The starting design was a 94-residue minibinder, largely helical and rich in arginine and lysine, and it had no dependable predicted position on its target, an Rrf2 family transcriptional regulator from the Terrabacteria group. Every structure and binding outcome described here was computed, and none was measured.

Target sequence: MRLSTRGDYAVRAVLELAERPAGVPLPLHELAARAGVPEKYLEQILMRLRAARILSARRGAQGGYLLARPPEEITVGDIVRVMDGPLAPIACASKTAYESCPAWRCADAANCTLRGFWTEVRDAVADVVDHTTFADLAARASEQRAVHTLTYQI

Starting design: IKRLIRRLFNRMKNRILRQIRRHRRRGRRRGGSRRRIKRQVKRQLDFLERIVEKIFKRIPRKFTRKQAERLKRFVRSQRDRVVRRAERALDALN

Predicted complex (target, then binder):
């Protein structure tokens, strides 16, 4: 399964916010610039993330966007589901948005075999994205920046 | 330089150990897989190896051969300490 453009942009935006000190909002234009996302497109993404209570917004001269929950409580899987829906490539392999084939088609051996396969794919993706928090990603990004600084000082 | 490297590797070690402890709290009751946490730790150790490689690539450009070898040995010892601590913590999940 491929992450959509909006899913990728959403992950980038949330990571930028996770790297900020707690409670410090980031204005839309600055978040767009840091994430490398067109501002108009980012606006739509942020509205969805606000509706899902991943982000909150502050008004005023020092306003902007910030995480509504601590980054250690937000997983990559949370963002992917908000932006792209269930992780399953097909509905009958979905854990959260299951849709069966027509009832009498459930006995189709070919569909049952492929459902098993796509469930395995879904589970592998879920294993990675649901166990990766934005605190983890922010820490890795900080470590990468520290290495970059070290290599120039050496 | 050694102080900065030690501090960086200690941060990485502590992050990996926190992930293992987090899994331990959730693990067996929820049907948590030891395979899952081992894969997660392996990915973190692979990231550590990439950092070691980046440090090694830069050393010859700035140091004498003796200085470079001393720093490489130090970096390897710090890496080995992180690997040993992570492996011990994974074994303790048994």
């Amino acid at each position: 399964m491929r992450l959509s453009t909006r899913g990728d942009y959403a992950v980038r935006a949330v990571l930028e916010l996770a790297e900020r000190p707690a409670g410090v909002p980031l204005p839309l234009h600055e978040l767009a610039a840091r994430a490398g996302v067109p501002e108009k497109y980012l606006e739509q993404i942020l509205m969805r993330l606000r509706a899902a209570r991943i982000l909150s917004a502050r008004r005023g001269a020092q306003g902007g966007y910030l995480l509504a929950r601590p980054p250690e409580e937000i997983t990559v899987g949370d963002i992917v589901r908000v932006m792209d829906g269930p992780l399953a490539p097909i509905a009958c392999a979905s854990k959260t948005a299951y849709e069966s084939c027509p009832a009498w088609r459930c006995a189709d051996a070919a569909n049952c075999t492929l459902r098993g396969f796509w469930t395995e794919v879904r589970d592998a993706v879920a294993d990675v994205v649901d166990h990766t928090t934005f605190a983890d990603l922010a820490a890795r990004a900080s470590e990468q920046r520290a290495v970059h600084t070290l290599t120039y000082q050496i | 330089i050694k102080r900065l490297i030690r501090r960086l590797f200690n941060r990485m070690k502590n992050r990996i150990l926190r992930q293992i402890r987090r899994h331990r709290r959730r693990g067996r009751r929820r049907g948590g897989s030891r395979r899952r946490i081992k894969r997660q730790v392996k990915r973190q150790l692979d990231f550590l190896e990439r950092i070691v490689e980046k440090i090694f690539k830069r050393i010859p450009r700035k140091f004498t051969r003796k200085q470079a070898e001393r720093l490489k040995r130090f970096v390897r010892s710090q890496r080995d300490r992180v690997v040993r601590r992570a492996e011990r913590a994974l074994d303790a999940l048994n």

Each trial made one change to the reference, meaning the best design up to that point. Changes always refer to the binder.

Trial 1 made K62P, in a loop following the binder's second helix, and the predicted interaction with the target suffered. Proline removes a positive charge and restricts the backbone, but neither version settled into a reliable pose, so no contact could account for the result.

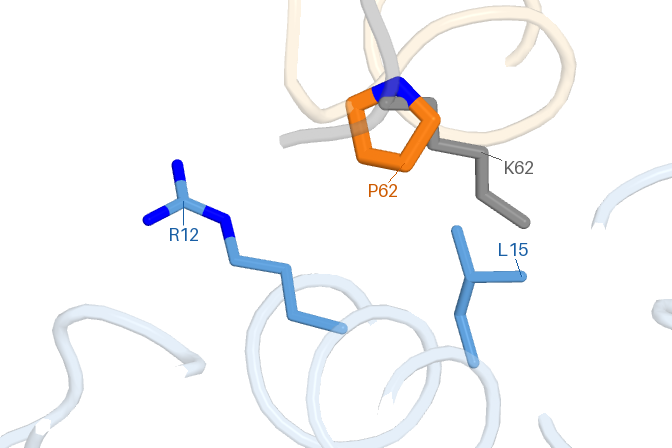
K62P with target R12 and L15, the old binder laid onto the new pose, showing the old side chain in gray, the new one in orange and target residues in blue. Throughout, dashed lines are the polar contacts of just the one model drawn; the text counts only contacts that most of the models share.

Trial 2 tried L8F in the first helix, which was detrimental to predicted binding. The side chain stayed hydrophobic while becoming larger and aromatic. The binder's placement was uncertain both before and after, leaving the cause open.

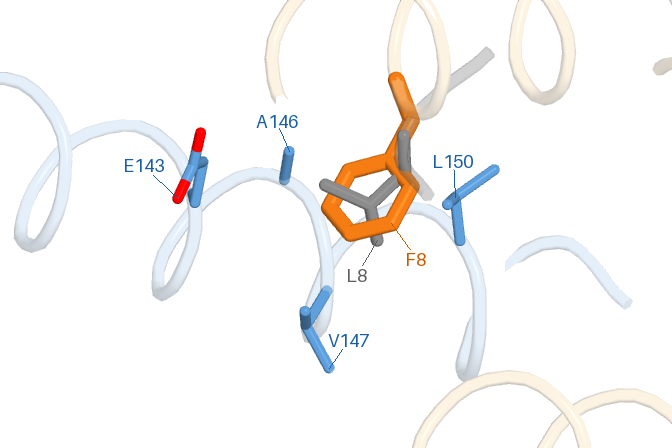
L8F with target E143, A146, V147 and L150.

In trial 3, the R15K variant was predicted to bind worse. This first-helix change kept the positive charge but traded arginine's broad guanidinium group for a compact amine. Again, there was no trustworthy interface to compare.

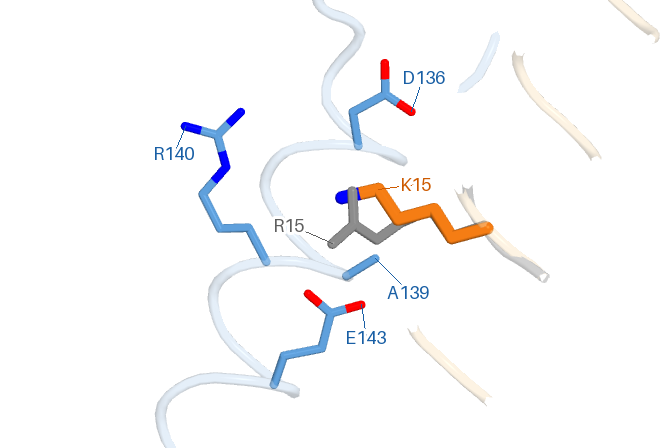
R15K with target D136, A139, R140 and E143.

Trial 4 introduced M12E, which was computed to be unfavorable for binding. It put an acid in place of a flexible, oily side chain on the first helix. With the complex still unsettled, the loss could not be traced to any target residue.

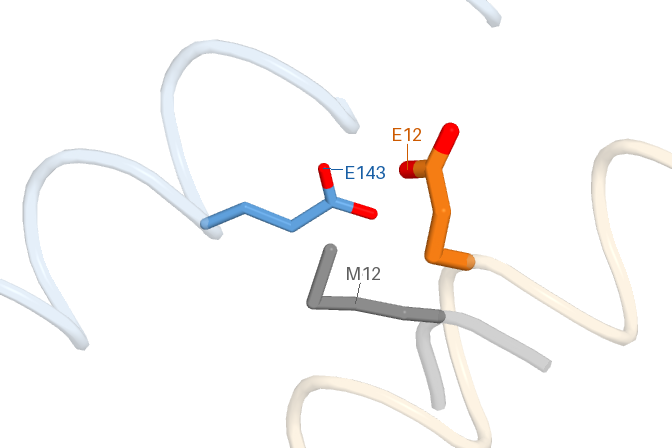
M12E with target E143.

Trial 5 returned to the loop with K62Q, and the predicted outcome against the reference was a gain. The binder now had a pose that could be interpreted, although the neutral glutamine made no consistent contact with the target itself. Its effect was presumably indirect, and removing the charge cannot be the whole explanation, since proline had done that too. K62Q was carried forward into the new reference.

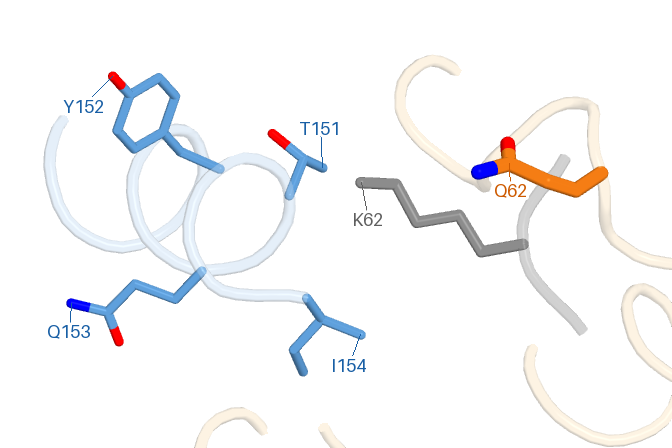
K62Q with target T151, Y152, Q153 and I154.

In trial 6, with K54L in the second helix, the modelled interaction suffered greatly. The lysine had only grazed target Q144 and V147, yet with leucine the binder lost its reliable placement altogether. Such light contacts do not explain so large an effect.

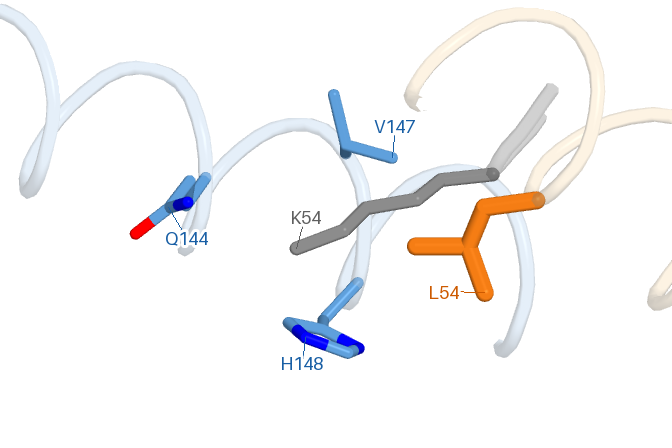
K54L with target Q144, V147 and H148.

Trial 7 made I51L, one helical turn away, and this was strongly detrimental to predicted binding. The isoleucine had rested against target Q144 and V147, whereas the leucine variant could not be placed with confidence. The two side chains are isomers that differ in where they branch, which suggests that shape mattered here as well as hydrophobicity.

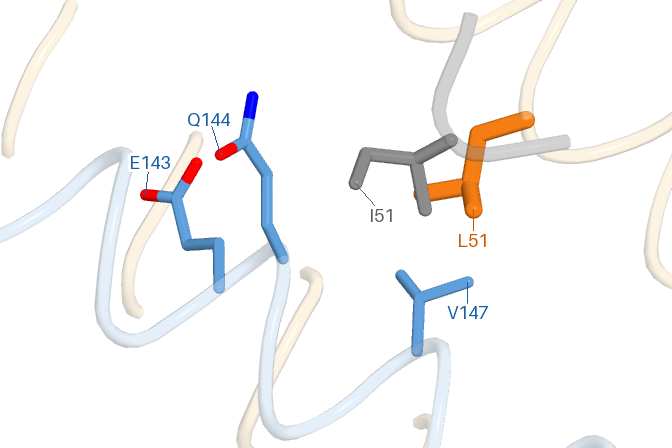
I51L with target E143, Q144 and V147.

In trial 8, the Q44E variant was predicted to bind the target better. On the second helix, the glutamine had just brushed target R140, and the similarly sized glutamate formed a salt bridge with it. Elsewhere, binder Q19 gained a hydrogen bond to target D136, binder R50 no longer sat close to the like charge of R140, and binder I1 lost its contact with target I154. Giving R140 an acidic partner on such a positive binder was the likely benefit. Q44E joined K62Q in the reference.

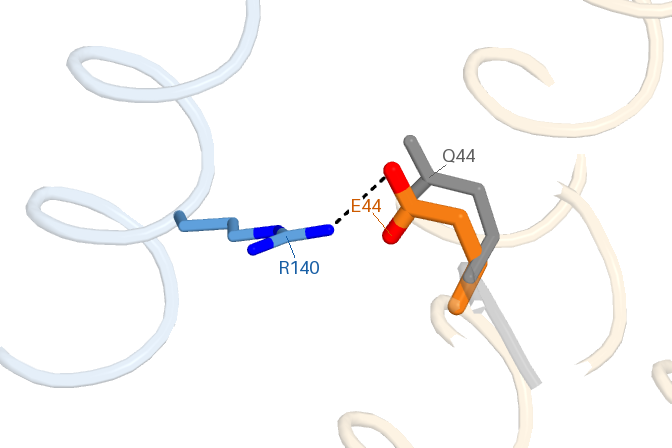
Q44E with target R140.

Trial 9 tested F47E, which was strongly unfavorable for computed binding. The phenylalanine, on the second helix, had lain across target R140, E143 and Q144, and without it no dependable pose remained. Those residues are polar at their tips, but their carbon stems offer a surface that a ring can cover. Glutamate probably lost that packing while bringing a negative charge near E143.

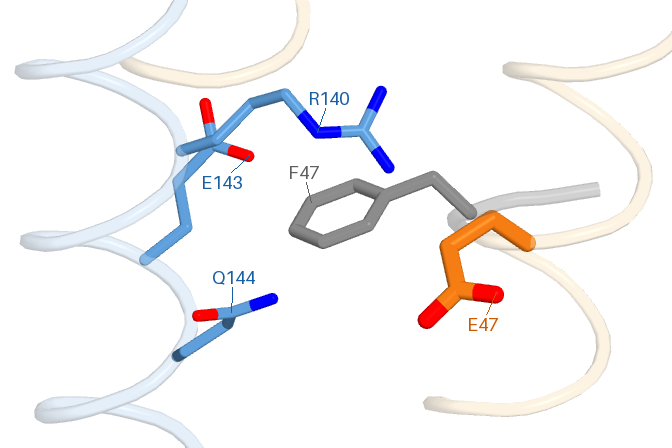
F47E with target R140, E143 and Q144.

For R43K in trial 10, the predicted outcome relative to the reference was a large loss. This second-helix arginine had formed a salt bridge with target D127 and leaned against V128, while lysine made only glancing contact with either. Since the charge was preserved, the position appeared to need arginine's longer reach and flat tip.

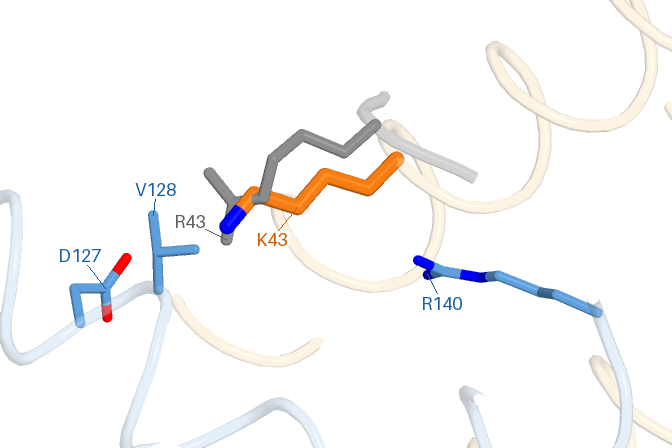
R43K with target D127, V128 and R140.

Trial 11 made R39E, a turn earlier on the same helix, and the predicted interaction suffered. R39 had also formed a salt bridge with target D127, which the glutamate scarcely reached. Reversing the charge removed an attraction and may have added repulsion. Together with the previous trial, this pointed to D127 as an anchor for the binder's arginines.

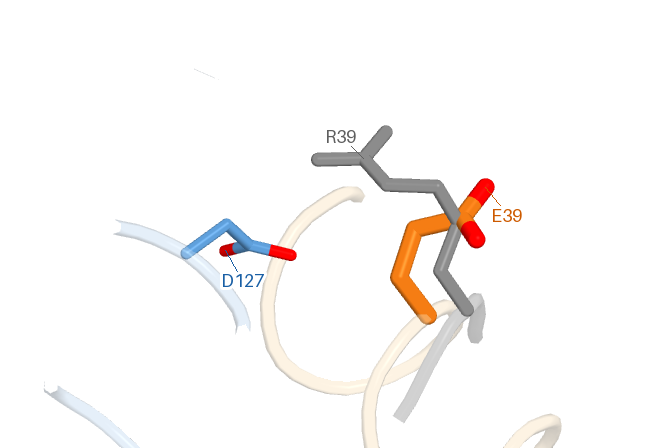
R39E with target D127.

Trial 12 reversed another charge with E44R, a change that was highly detrimental to modelled binding. The salt bridge to target R140 gave way to one with target D136, and binder Q19 lost its hydrogen bond to D136. Binder I1 and P60 picked up contacts with target I154, and binder R15 was no longer close to the like charge of R140, but these did not compensate. Across glutamine, glutamate and arginine, the results suggested that position 44 served best as a negative partner for R140.

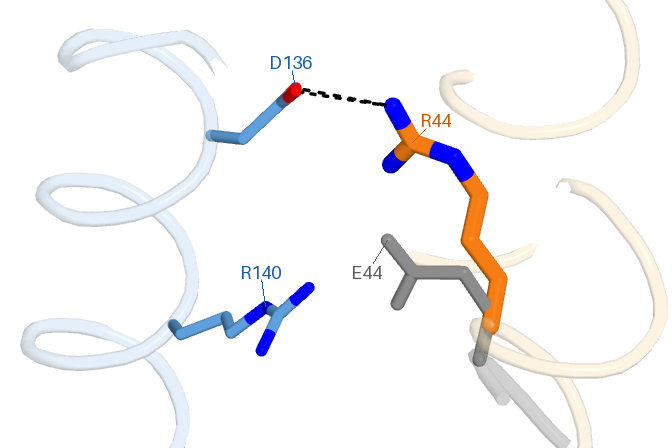
E44R with target D136 and R140.

In trial 13, the R58S variant was expected to bind worse. Near the end of the second helix, R58 had hydrogen-bonded to target H148 and nestled against both H148 and T151. The much shorter serine only skimmed target T151 and I154. Binder I1 and P60 gained contacts with I154, while binder R50 came close to the positive charge of target R140. Losing the hold on H148 was a plausible cause.

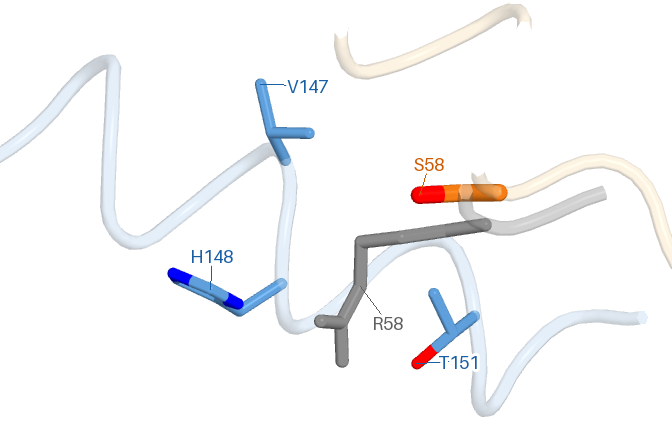
R58S with target V147, H148 and T151.

Trial 14 put a larger residue at the same position with R58Y, which was unfavorable for predicted binding. Tyrosine settled against target V147 and gave up arginine's contacts with H148 and T151. Farther along the interface, binder R36 gained a hydrogen bond to target H131. Bulk and a polar tip were apparently insufficient when the side chain did not engage H148.

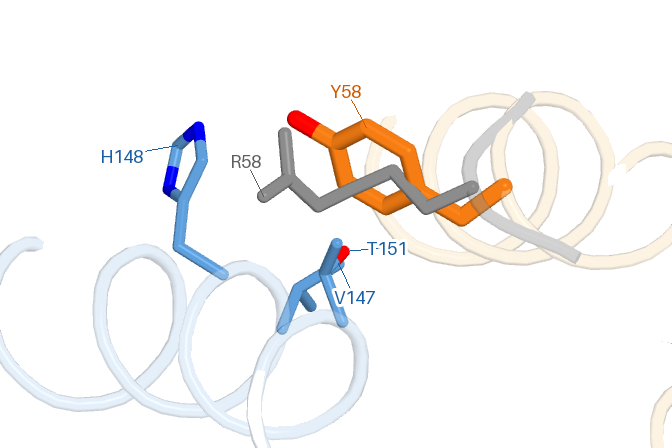
R58Y with target V147, H148 and T151.

For Q62M in trial 15, the computed outcome against the reference was a large loss. Where the loop glutamine had had no lasting partner, methionine made contact with target I154. The binder's pose shifted, and its R58 stopped packing against target H148. The new hydrophobic contact may have drawn the binder away from a better arrangement, a reminder to judge an added contact by what happens to the whole interface.

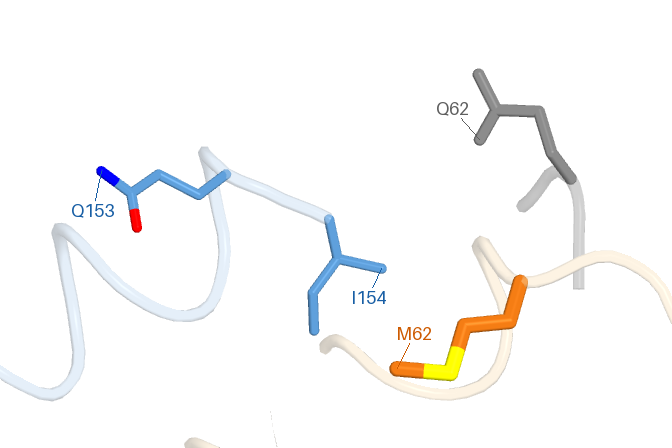
Q62M with target Q153 and I154.

Trial 16 made Q40K in the second helix, and the predicted interaction with the target benefited. The glutamine had simply rested against target H131. Lysine formed a hydrogen bond to the backbone of H131 and a salt bridge with target D136, while binder K54 came to lie against target Q144. A flexible side chain ending in a positive amine seemed well suited to a spot offering both a backbone acceptor and an acid. Q40K was kept, alongside Q44E and K62Q.

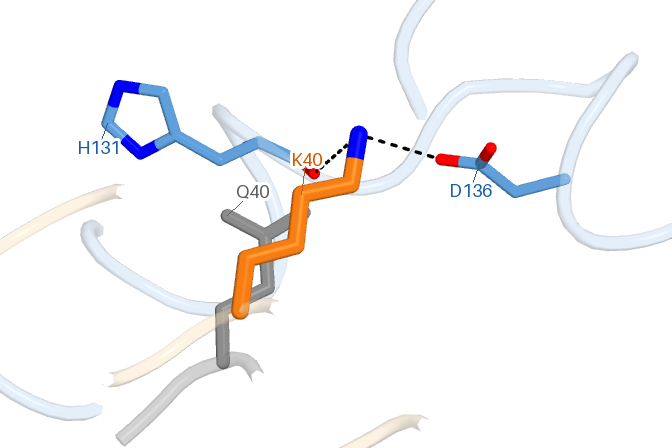
Q40K with target H131 and D136.

Trial 17 tried R58M, which was detrimental to predicted binding. Methionine preserved the packing against target H148 and T151 and added V147, but it could not reproduce arginine's hydrogen bond to H148. Binder K54 also lost its packing against target Q144. Serine, tyrosine and methionine had all lacked that hydrogen bond and all fared worse, which suggested that it was an important part of arginine's contribution.

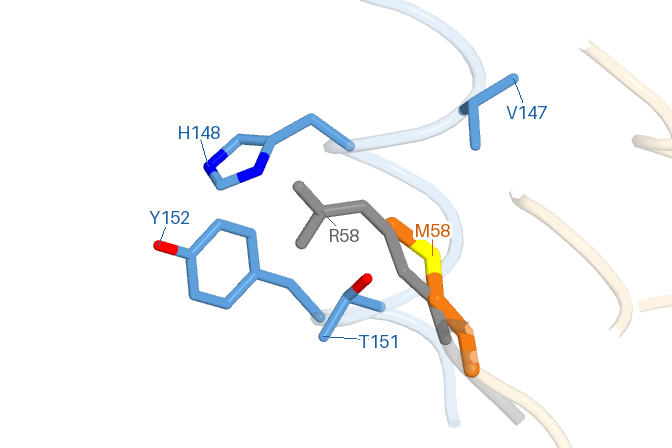
R58M with target V147, H148, T151 and Y152.

In trial 18, the K54T variant was predicted to bind about as well as the reference. Lysine's contact with target Q144 was exchanged for threonine's contact with V147, apparently an even trade. A positive charge was therefore not essential here. Leucine's much poorer showing might reflect its shape or lack of polarity, though it was tested in an earlier reference. K54 was retained.

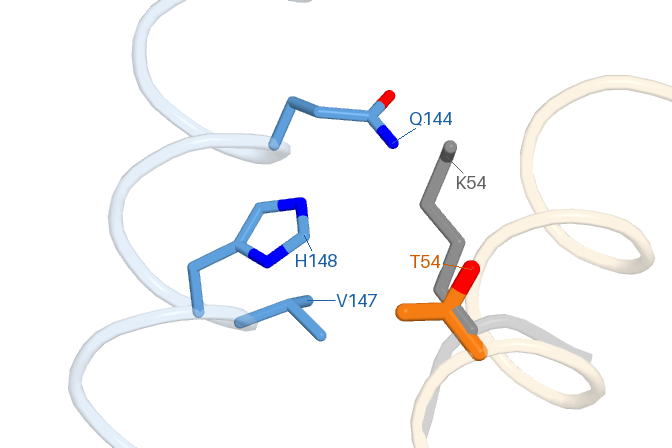
K54T with target Q144, V147 and H148.

The best design overall was the one from trial 16, carrying Q40K, Q44E and K62Q. It was predicted to bind far better than the starting design, with a confidently modelled interface.

Final design: IKRLIRRLFNRMKNRILRQIRRHRRRGRRRGGSRRRIKRKVKRELDFLERIVEKIFKRIPRQFTRKQAERLKRFVRSQRDRVVRRAERALDALN

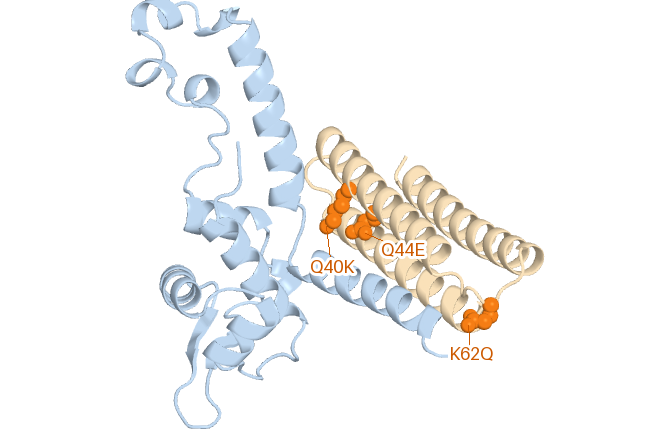
The whole final complex, with the target in pale blue, the binder in pale orange and the side chains that differ from the start as orange spheres.

On this target, the predictions favored a binder that laid two helices against the helical surface running from D127 to Y152, with the second helix carrying most of the interface. At one end, they favored matched charges: binder arginines at 39 and 43 for target D127, a lysine at 40 for D136 and the backbone of H131, and a glutamate at 44 for R140. The middle called for well-fitted hydrophobic side chains, with binder F47 across target R140, E143 and Q144, and binder I51 against Q144 and V147. At the other end, arginine was preferred at 58, where it could both pack against and hydrogen-bond to target H148.

The first helix supported this arrangement in the final model. Binder L4 and I5, along with I55 from the second helix, met target L150. Binder L8 and M12 lay against target E143, R15 formed a salt bridge with it, and Q19 hydrogen-bonded to target D136. The evidence for specific side chains there was thinner, because the first-helix changes were all tested before the pose had settled. Some like charges also remained close, with binder R15 and R50 near target R140 and binder E44 near target D136.

The predictions argued against acids at binder positions 39 and 47, arginine at 44, leucine at 54, and even the conservative swaps R43K and I51L. Position 54 accepted lysine or threonine. In the loop, they favored glutamine at 62, which made no lasting contact, over a methionine that reached target I154 and disturbed the pose.